# Minibinder variants against an Algoriphagus DinB-like domain-containing protein

Target sequence: MKTLFSFAIIFLAGVIPTFSQTTNDFLVKQLEYSHSSENWFAPINVATEGINATQANWHDESENHSIAQLVSHLVFWNDRLLQAIKGNPAPQFEGDNEETFSEISEDEWTNMVEKLDQIMNEIEVETKKLEGKQLEGWSETLANIAAHNAYHTGQIVYIRKQNNWWR

Starting binder sequence: GEEERKRIIAILAELVPKSPGNAELAERLYALIKELIDAAEEIGAPELDEFIEDAEYLHAKVAQRRFGKPQ

The two are predicted to dock like this:
Amino acid sequence: MKTLFSFAIIFLAGVIPTFSQTTNDFLVKQLEYSHSSENWFAPINVATEGINATQANWHDESENHSIAQLVSHLVFWNDRLLQAIKGNPAPQFEGDNEETFSEISEDEWTNMVEKLDQIMNEIEVETKKLEGKQLEGWSETLANIAAHNAYHTGQIVYIRKQNNWWR
Amino acid sequence: GEEERKRIIAILAELVPKSPGNAELAERLYALIKELIDAAEEIGAPELDEFIEDAEYLHAKVAQRRFGKPQ
């Protein structure tokens, strides 16, 4: 009787993964398209390619954010998501959202771009592990972060176009 | 039993949406749900699988509500 019961459980699990695989595949694709895999728009890896620290810290006369501030902001929020998925959620953010758009020193620009890439890779790895109710529970935030990554990547590309630094 | 487990999940499901704007409630819910998951996993009985799954869903939702809103 235990063998029949175990077999029935395996059969039901087989049916359920088909739905979960489709949702997981969709979320991972959106994360990749905003990170490293060009589809409809330039991903962040393409948008930051070839930008040096001087360009990254460039500001016009407005209060618009620099490329460096946009990357710093993306590092903050993507790392915060990564740690939360891994079971280590940070305390509620009490600061002004503007505080997350930090200046990056010239020495640290390359490291911050590499850090963002590593964090986004890790989010993709963790997302691929999610199944069932865990996947269902995280899916809205994962969709939101992919959209947020693309949103600010568009700002980075716009700055590059303004300055004739794009392609 | 099953009725008690369903009642616990129902109470948590009612509290989780009330956690935004209340950082202390959100932190306490996160810790409590984690303890419930850990205890149920330690017992390891198959009849607890649904409880663990429902609790994991709520655990993720309360973490999400602590996350904040990027701009």

Every structure and outcome here reflects a computational prediction of the interface, and none is a laboratory measurement.

## Helix 3 and the start of helix 2

The first design carries p.Tyr57Trp in binder helix 3, where tyrosine rests against target Lys133, Glu136 and Gly137. With this substitution, the binder is predicted to grip the target about as well as the starting sequence, which remains the baseline. Tryptophan meets the same residues, so its larger ring apparently adds little, despite new contacts nearby.

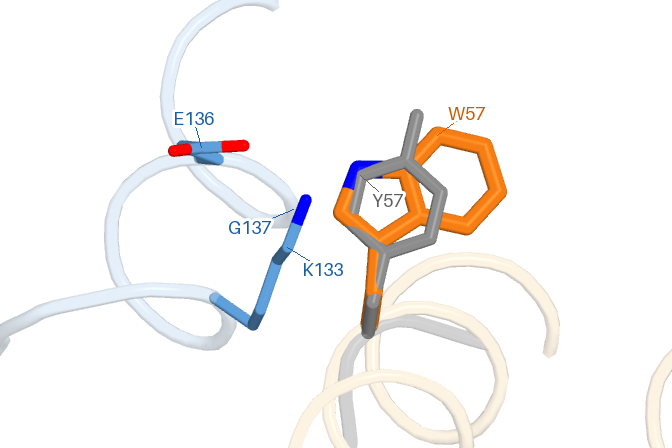
Close-up of p.Tyr57Trp, with the old side chain gray, the new one orange, and target Lys133, Glu136 and Gly137 blue. Dashes in these pictures mark polar contacts in a single prediction; only those that persist from model to model count as bonds in the text.

Next, p.Asn22Asp changes a loop residue with no stable target contact, and p.Ala23Pro changes a helix 2 residue lying against target Gln92. In the model, the pair seems not to matter for binding, and neither is kept. Proline takes over alanine's contact and aspartate only grazes Gln92. A new hydrogen bond from the binder's Pro20 backbone to Gln92 brings no evident benefit.

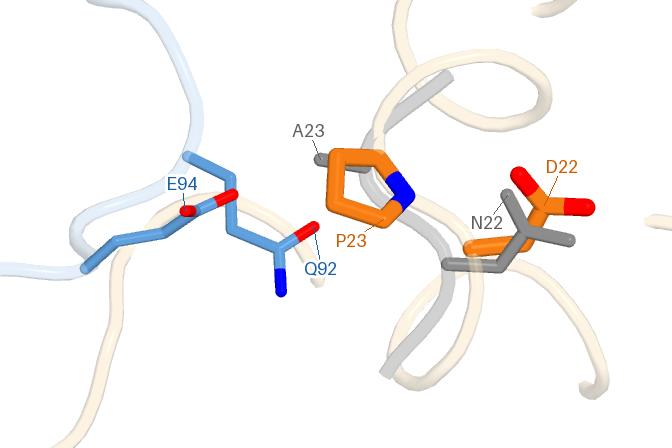
Substitutions p.Asn22Asp and p.Ala23Pro beside target Gln92 and Glu94.

## The C-terminal end of helix 3

Substitution p.Phe67Val replaces a ring that contacts target Trp77, Arg80 and Leu81, at a position whose backbone hydrogen bonds to Arg80. It would seem to leave predicted affinity higher, and this design becomes the baseline. Valine gives up Trp77 but keeps the other contacts, while binder Arg66 gains a hydrogen bond to the target's Pro89 backbone. A compact hydrophobic group may let the helix end settle better.

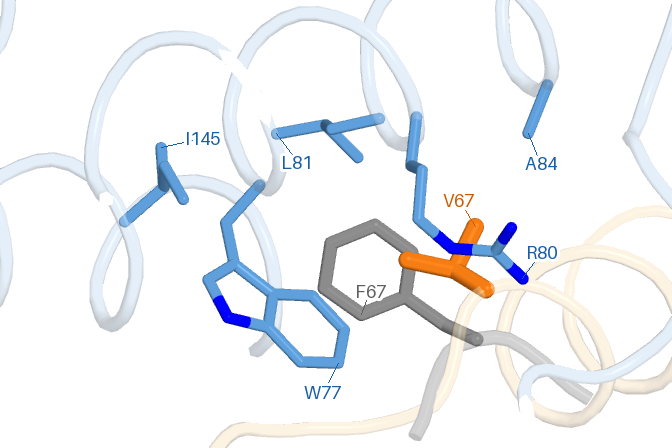
Substitution p.Phe67Val among target Trp77, Arg80, Leu81, Ala84 and Ile145.

One turn back, p.Gln64Ser shortens a side chain that lies against target Trp138 and Thr141 and hydrogen bonds to Thr141 and the Gly137 backbone. Computed binding improves over the baseline, and serine is carried forward. It keeps all but the Thr141 hydrogen bond, while binder Ala60 reaches target Gln134 and binder Val67 reaches target Trp138. Less bulk here probably lets the neighbors fit more closely.

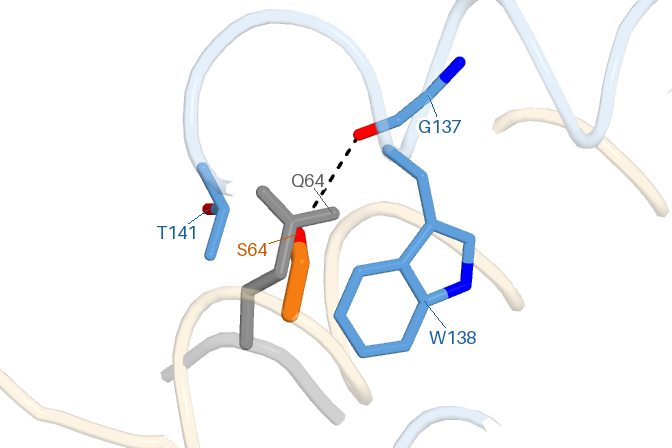
Substitution p.Gln64Ser facing target Gly137, Trp138 and Thr141.

The next design, p.Val67Leu, enlarges the valine nestled against target Arg80, Leu81 and Trp138. With leucine, the binder is predicted to grip the target worse, so valine stays. Leucine misses Trp138, and binder Ala60 loses its contact with target Gln134. Since both leucine and phenylalanine trail valine, this site appears to prefer a short hydrophobic side chain.

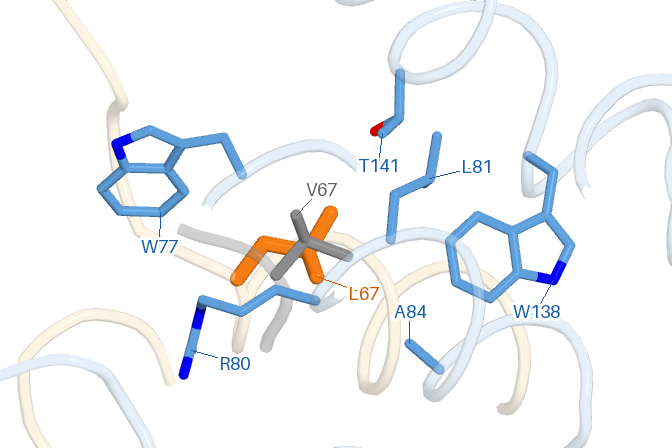
Substitution p.Val67Leu among target Trp77, Arg80, Leu81 and Trp138.

Substitution p.Ser64Ala removes the hydroxyl that hydrogen bonds to the target's Gly137 backbone. This seems to make no difference to modelled binding, and serine is retained. Alanine still sits against target Trp138 and Thr141, which suggests that small size matters more here than the hydrogen bond.

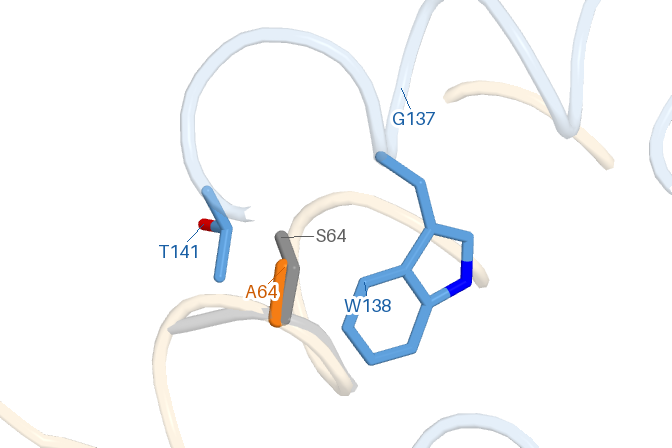
Substitution p.Ser64Ala facing target Gly137, Trp138 and Thr141.

## The edges of the interface

Earlier in helix 3, p.Glu53Tyr replaces a glutamate that only brushes target Lys133. It would seem that predicted affinity ends up far lower, and the baseline stands. Tyrosine lies against Lys133, but binder Glu56 loses target Gln134. The bulky ring may disturb how this part of the helix sits.

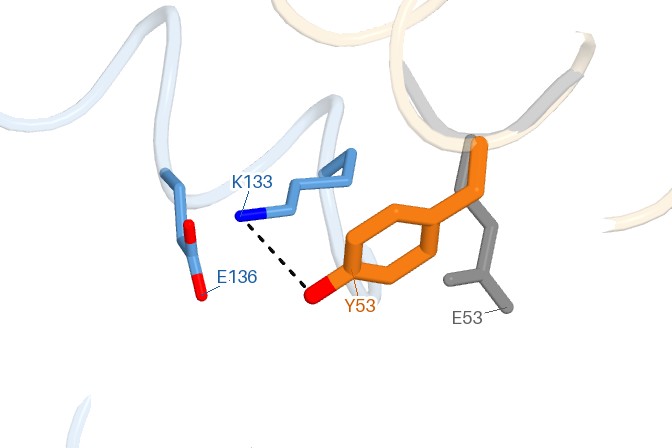
Substitution p.Glu53Tyr near target Lys133 and Glu136.

Another design pairs p.Pro20Glu, at a loop position grazing target Gln92, with p.Arg65Ile, at a helix 3 position without lasting target contact. Predicted binding improves over the baseline, and both are carried forward. Each new side chain only skims Gln92, and binder Ser64 loses its hydrogen bond to target Gly137. The contacts do not explain the gain, and neither substitution can be credited alone.

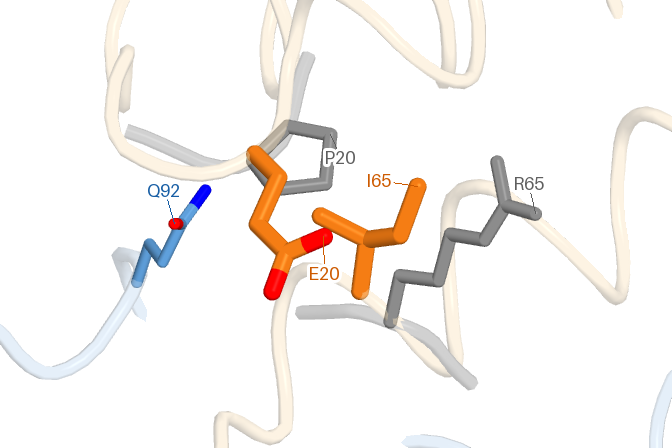
Substitutions p.Pro20Glu and p.Arg65Ile with target Gln92.

## The contact face of helix 3

Substitutions p.Tyr57Met and p.Lys61Tyr come together. The original tyrosine covers target Lys133, Glu136 and Gly137, while the lysine touches Gly137 and forms a salt bridge with target Glu140. With this pair, the binder is expected to grip far worse, and both are dropped. Methionine keeps the contacts at position 57, but binder Tyr61 hardly reaches Gly137 and cannot form the salt bridge. Poorer coverage of the target helix may contribute, though the two effects cannot be separated.

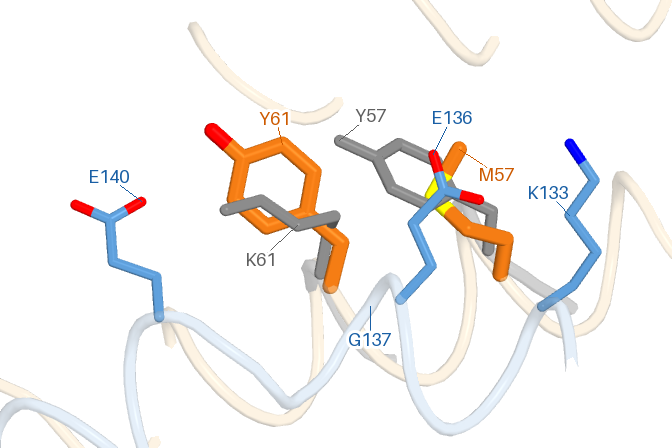
Substitutions p.Tyr57Met and p.Lys61Tyr opposite target Lys133, Glu136, Gly137 and Glu140.

The pair p.Ala63Glu and p.Val67Glu changes two residues resting on target Trp138, with the valine also meeting target Arg80 and Leu81. It seems to hurt predicted binding severely and is not kept. The model cannot place this binder reliably, so no new contacts can be described. A likely cause is the cost of burying negative charges against a largely hydrophobic patch, even with Arg80 nearby.

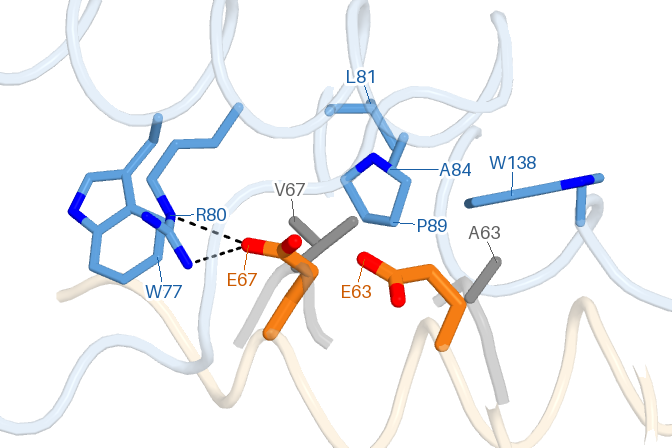
Substitutions p.Ala63Glu and p.Val67Glu with target Trp77, Arg80, Leu81, Pro89 and Trp138.

## Around target Gln92, Lys133 and Gly137

In helix 2, p.Ala23Ser adds a hydroxyl to a residue now in light contact with target Gln92 and Glu94. It would seem to leave computed affinity where it was, and alanine stays. Serine merely brushes those residues and target Pro91, apparently finding no firm partner for its hydroxyl.

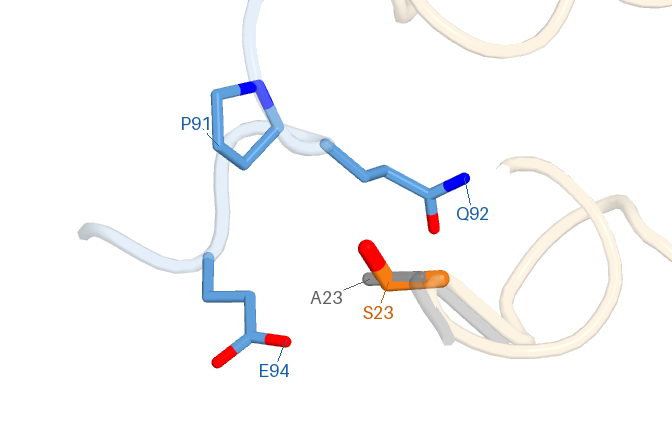
Substitution p.Ala23Ser beside target Pro91, Gln92 and Glu94.

Together, p.Glu53Gln and p.Lys61Gln neutralize the glutamate now lying against target Lys133 and the lysine paired with target Glu140. Predicted binding holds steady versus the baseline, which is unchanged. Binder Gln53 still meets Lys133, while binder Gln61 loses the salt bridge and only grazes target Gly137. The bridge therefore looks dispensable, at least in a pair that preserves the binder's net charge.

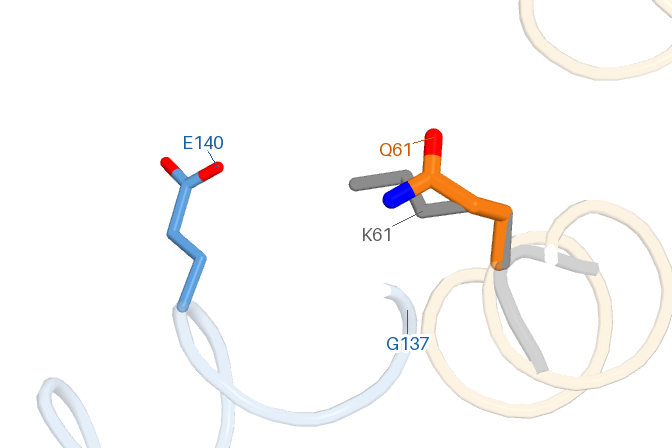
Substitution p.Lys61Gln opposite target Gly137 and Glu140.

The next design combines p.Lys61Thr, at the lysine contacting target Gly137 and Glu140, with p.Gly68Lys, at a loop glycine skimming target Trp77. With these, the modelled grip is far worse, and neither is adopted. Threonine lacks the salt bridge, and the new lysine still only skims Trp77. Binder Lys69 gains hydrogen bonds to target His73 and His148, but the backbones of binder Gly21 and Arg66 lose theirs to target Gln92 and Arg80, respectively. Glycine allows turns that other residues resist, so replacing it may reshape the helix exit, though threonine could also contribute.

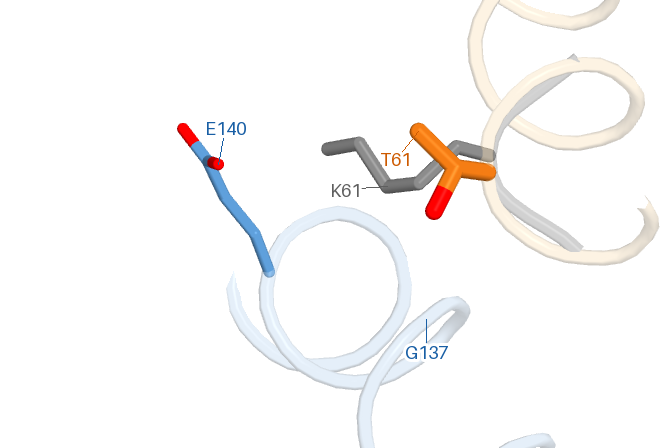
Substitution p.Lys61Thr opposite target Gly137 and Glu140.

Substitution p.Glu53Tyr returns on the present baseline, where the glutamate rests against target Lys133. It seems to hurt computed binding greatly, and glutamate remains. Tyrosine also rests against Lys133, so the contacts offer no explanation. Given that glutamine is tolerated in a paired design, ring bulk is a more plausible cause than lost charge.

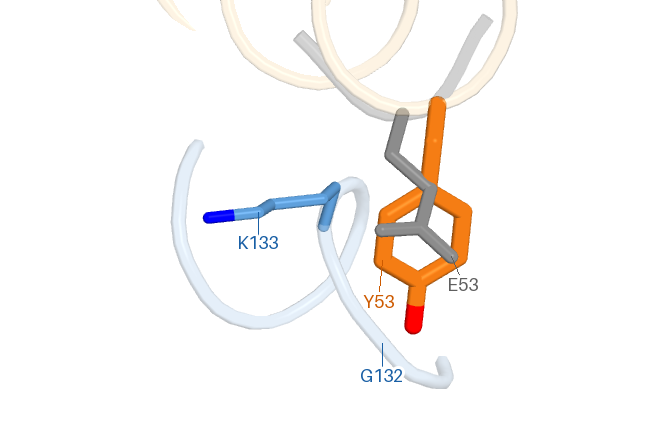
Substitution p.Glu53Tyr near target Gly132 and Lys133.

On its own, p.Asn22Asp puts a charge on a loop residue that now grazes target Gln92. Predicted affinity would seem to stay where it was, and the baseline is retained. Aspartate touches Gln92 just as lightly, probably leaving this side chain too peripheral for its charge to matter.

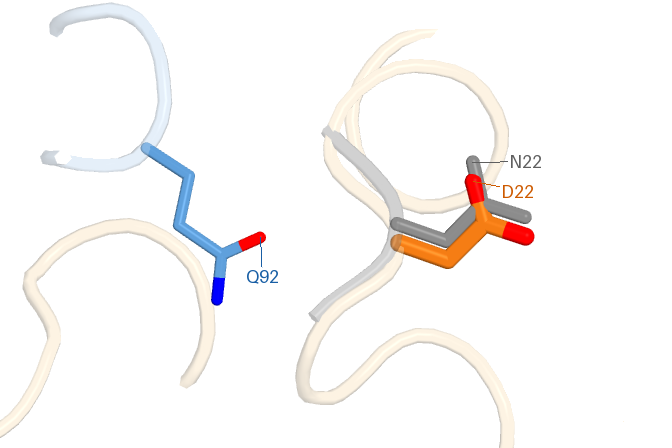
Substitution p.Asn22Asp beside target Gln92.

Next, p.Ala23Ser, at the residue brushing target Gln92 and Glu94, accompanies p.Ala60Leu, at a helix 3 alanine seated against target Gln134, Gly137 and Trp138. Modelled binding deteriorates sharply versus the baseline, and both are discarded. Each position keeps its partners, but binder Glu56, Lys61 and Ser64 lose contacts with target Gln134, Glu140 and Thr141, respectively. Because p.Ala23Ser alone is neutral, leucine is the likely cause, perhaps by wedging the helices apart.

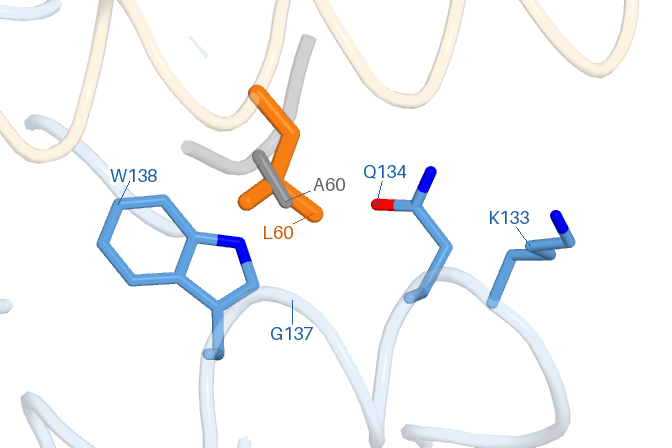
Substitution p.Ala60Leu facing target Lys133, Gln134, Gly137 and Trp138.

## The binder's loops and neighboring helices

Substitution p.Glu20Ala trims a loop side chain in faint contact with target Gln92. With alanine, the binder is predicted to grip about the same, and glutamate stays. Alanine makes no persistent contact, suggesting that the earlier gain from p.Pro20Glu with p.Arg65Ile does not depend on the glutamate side chain.

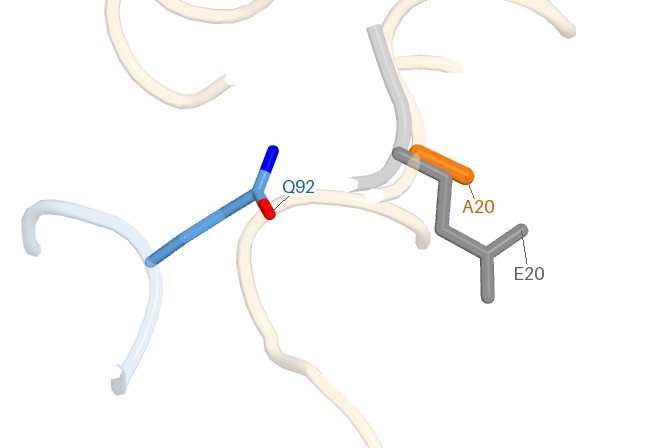
Substitution p.Glu20Ala beside target Gln92.

The pair p.Lys61Leu and p.Gly68Ser replaces the lysine bridging to target Glu140 and the glycine near target Trp77. It seems to do great harm to predicted binding and is dropped. Leucine only grazes target Gly137, while serine skims target Trp77 and Gln92. Binder Gly21 and Arg66 lose the same backbone hydrogen bonds as in the p.Gly68Lys design. This fits a structural role for glycine, but both designs also change position 61.

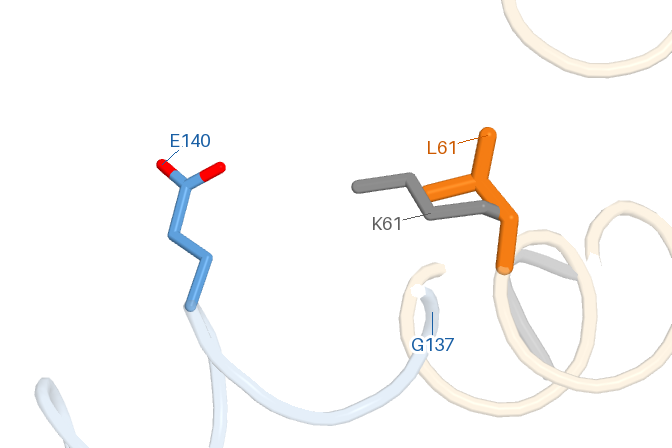
Substitution p.Lys61Leu opposite target Gly137 and Glu140.

In helix 2, p.Ala26Ser changes a residue just reaching target Gln92. It comes with p.Arg66Met in helix 3, where arginine lies on target Pro89 and hydrogen bonds through its backbone to target Arg80. The pair would seem to leave predicted affinity higher, and both are kept. Serine hydrogen bonds to Gln92, and methionine adds packing against Gln92 to arginine's contacts. The binder's Asn22 backbone also bonds to Gln92, and binder Glu27 meets target Pro91. Fuller engagement of this target loop probably explains the gain, although neither substitution is tested alone.

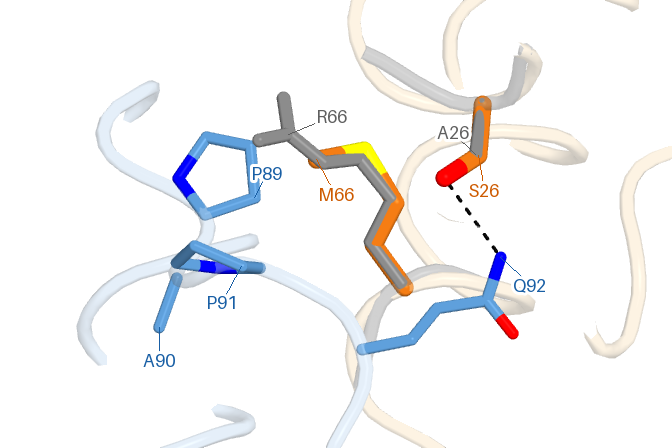
Substitutions p.Ala26Ser and p.Arg66Met along target Pro89, Ala90, Pro91 and Gln92.

## The whole interface

The best design overall carries p.Pro20Glu, p.Ala26Ser, p.Gln64Ser, p.Arg65Ile, p.Arg66Met and p.Phe67Val. Its predicted binding is far better than that of the starting sequence, and its interface is modelled with confidence.

Final binder sequence: GEEERKRIIAILAELVPKSEGNAELSERLYALIKELIDAAEEIGAPELDEFIEDAEYLHAKVASIMVGKPQ

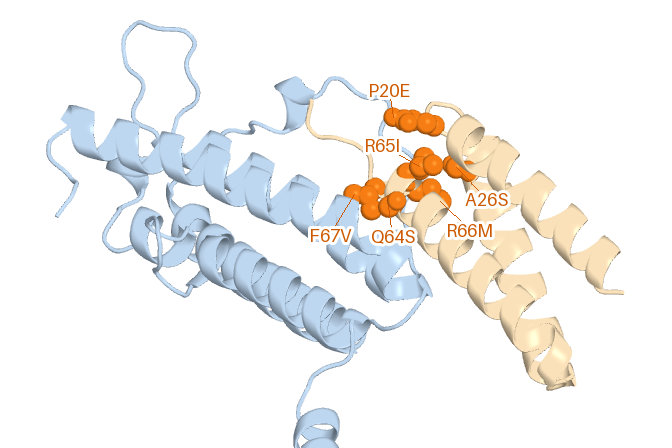
The final complex, with the target pale blue, the binder pale orange, and side chains that differ from the start as orange spheres.

The predictions favor a binder helix 3 with compact side chains facing target Leu81, Gly137, Trp138 and Thr141: alanine at positions 60 and 63, serine or alanine at 64, and valine at 67. Beside them, binder position 57 accepts tyrosine or tryptophan. Binder Glu53 and Lys61 meet target Lys133 and Glu140, although a pair of glutamines serves about as well.

They also favor surrounding the target loop from Gly87 to Gln92. Binder Tyr30 and Met66 lie on target Pro89, while the binder's Ser26 hydroxyl and the backbones of its Ser19, Gly21 and Asn22 hydrogen bond to target Gln92. The side chains tried at binder positions 22 and 23 matter little.

The predictions argue against tyrosine at binder position 53, added bulk at 60, 64 or 67, and paired negative charges at 63 and 67. Keeping binder Lys61 and Gly68 is the cautious choice, since designs with tyrosine, threonine or leucine at 61, each alongside a change at 57 or 68, are all expected to bind far worse.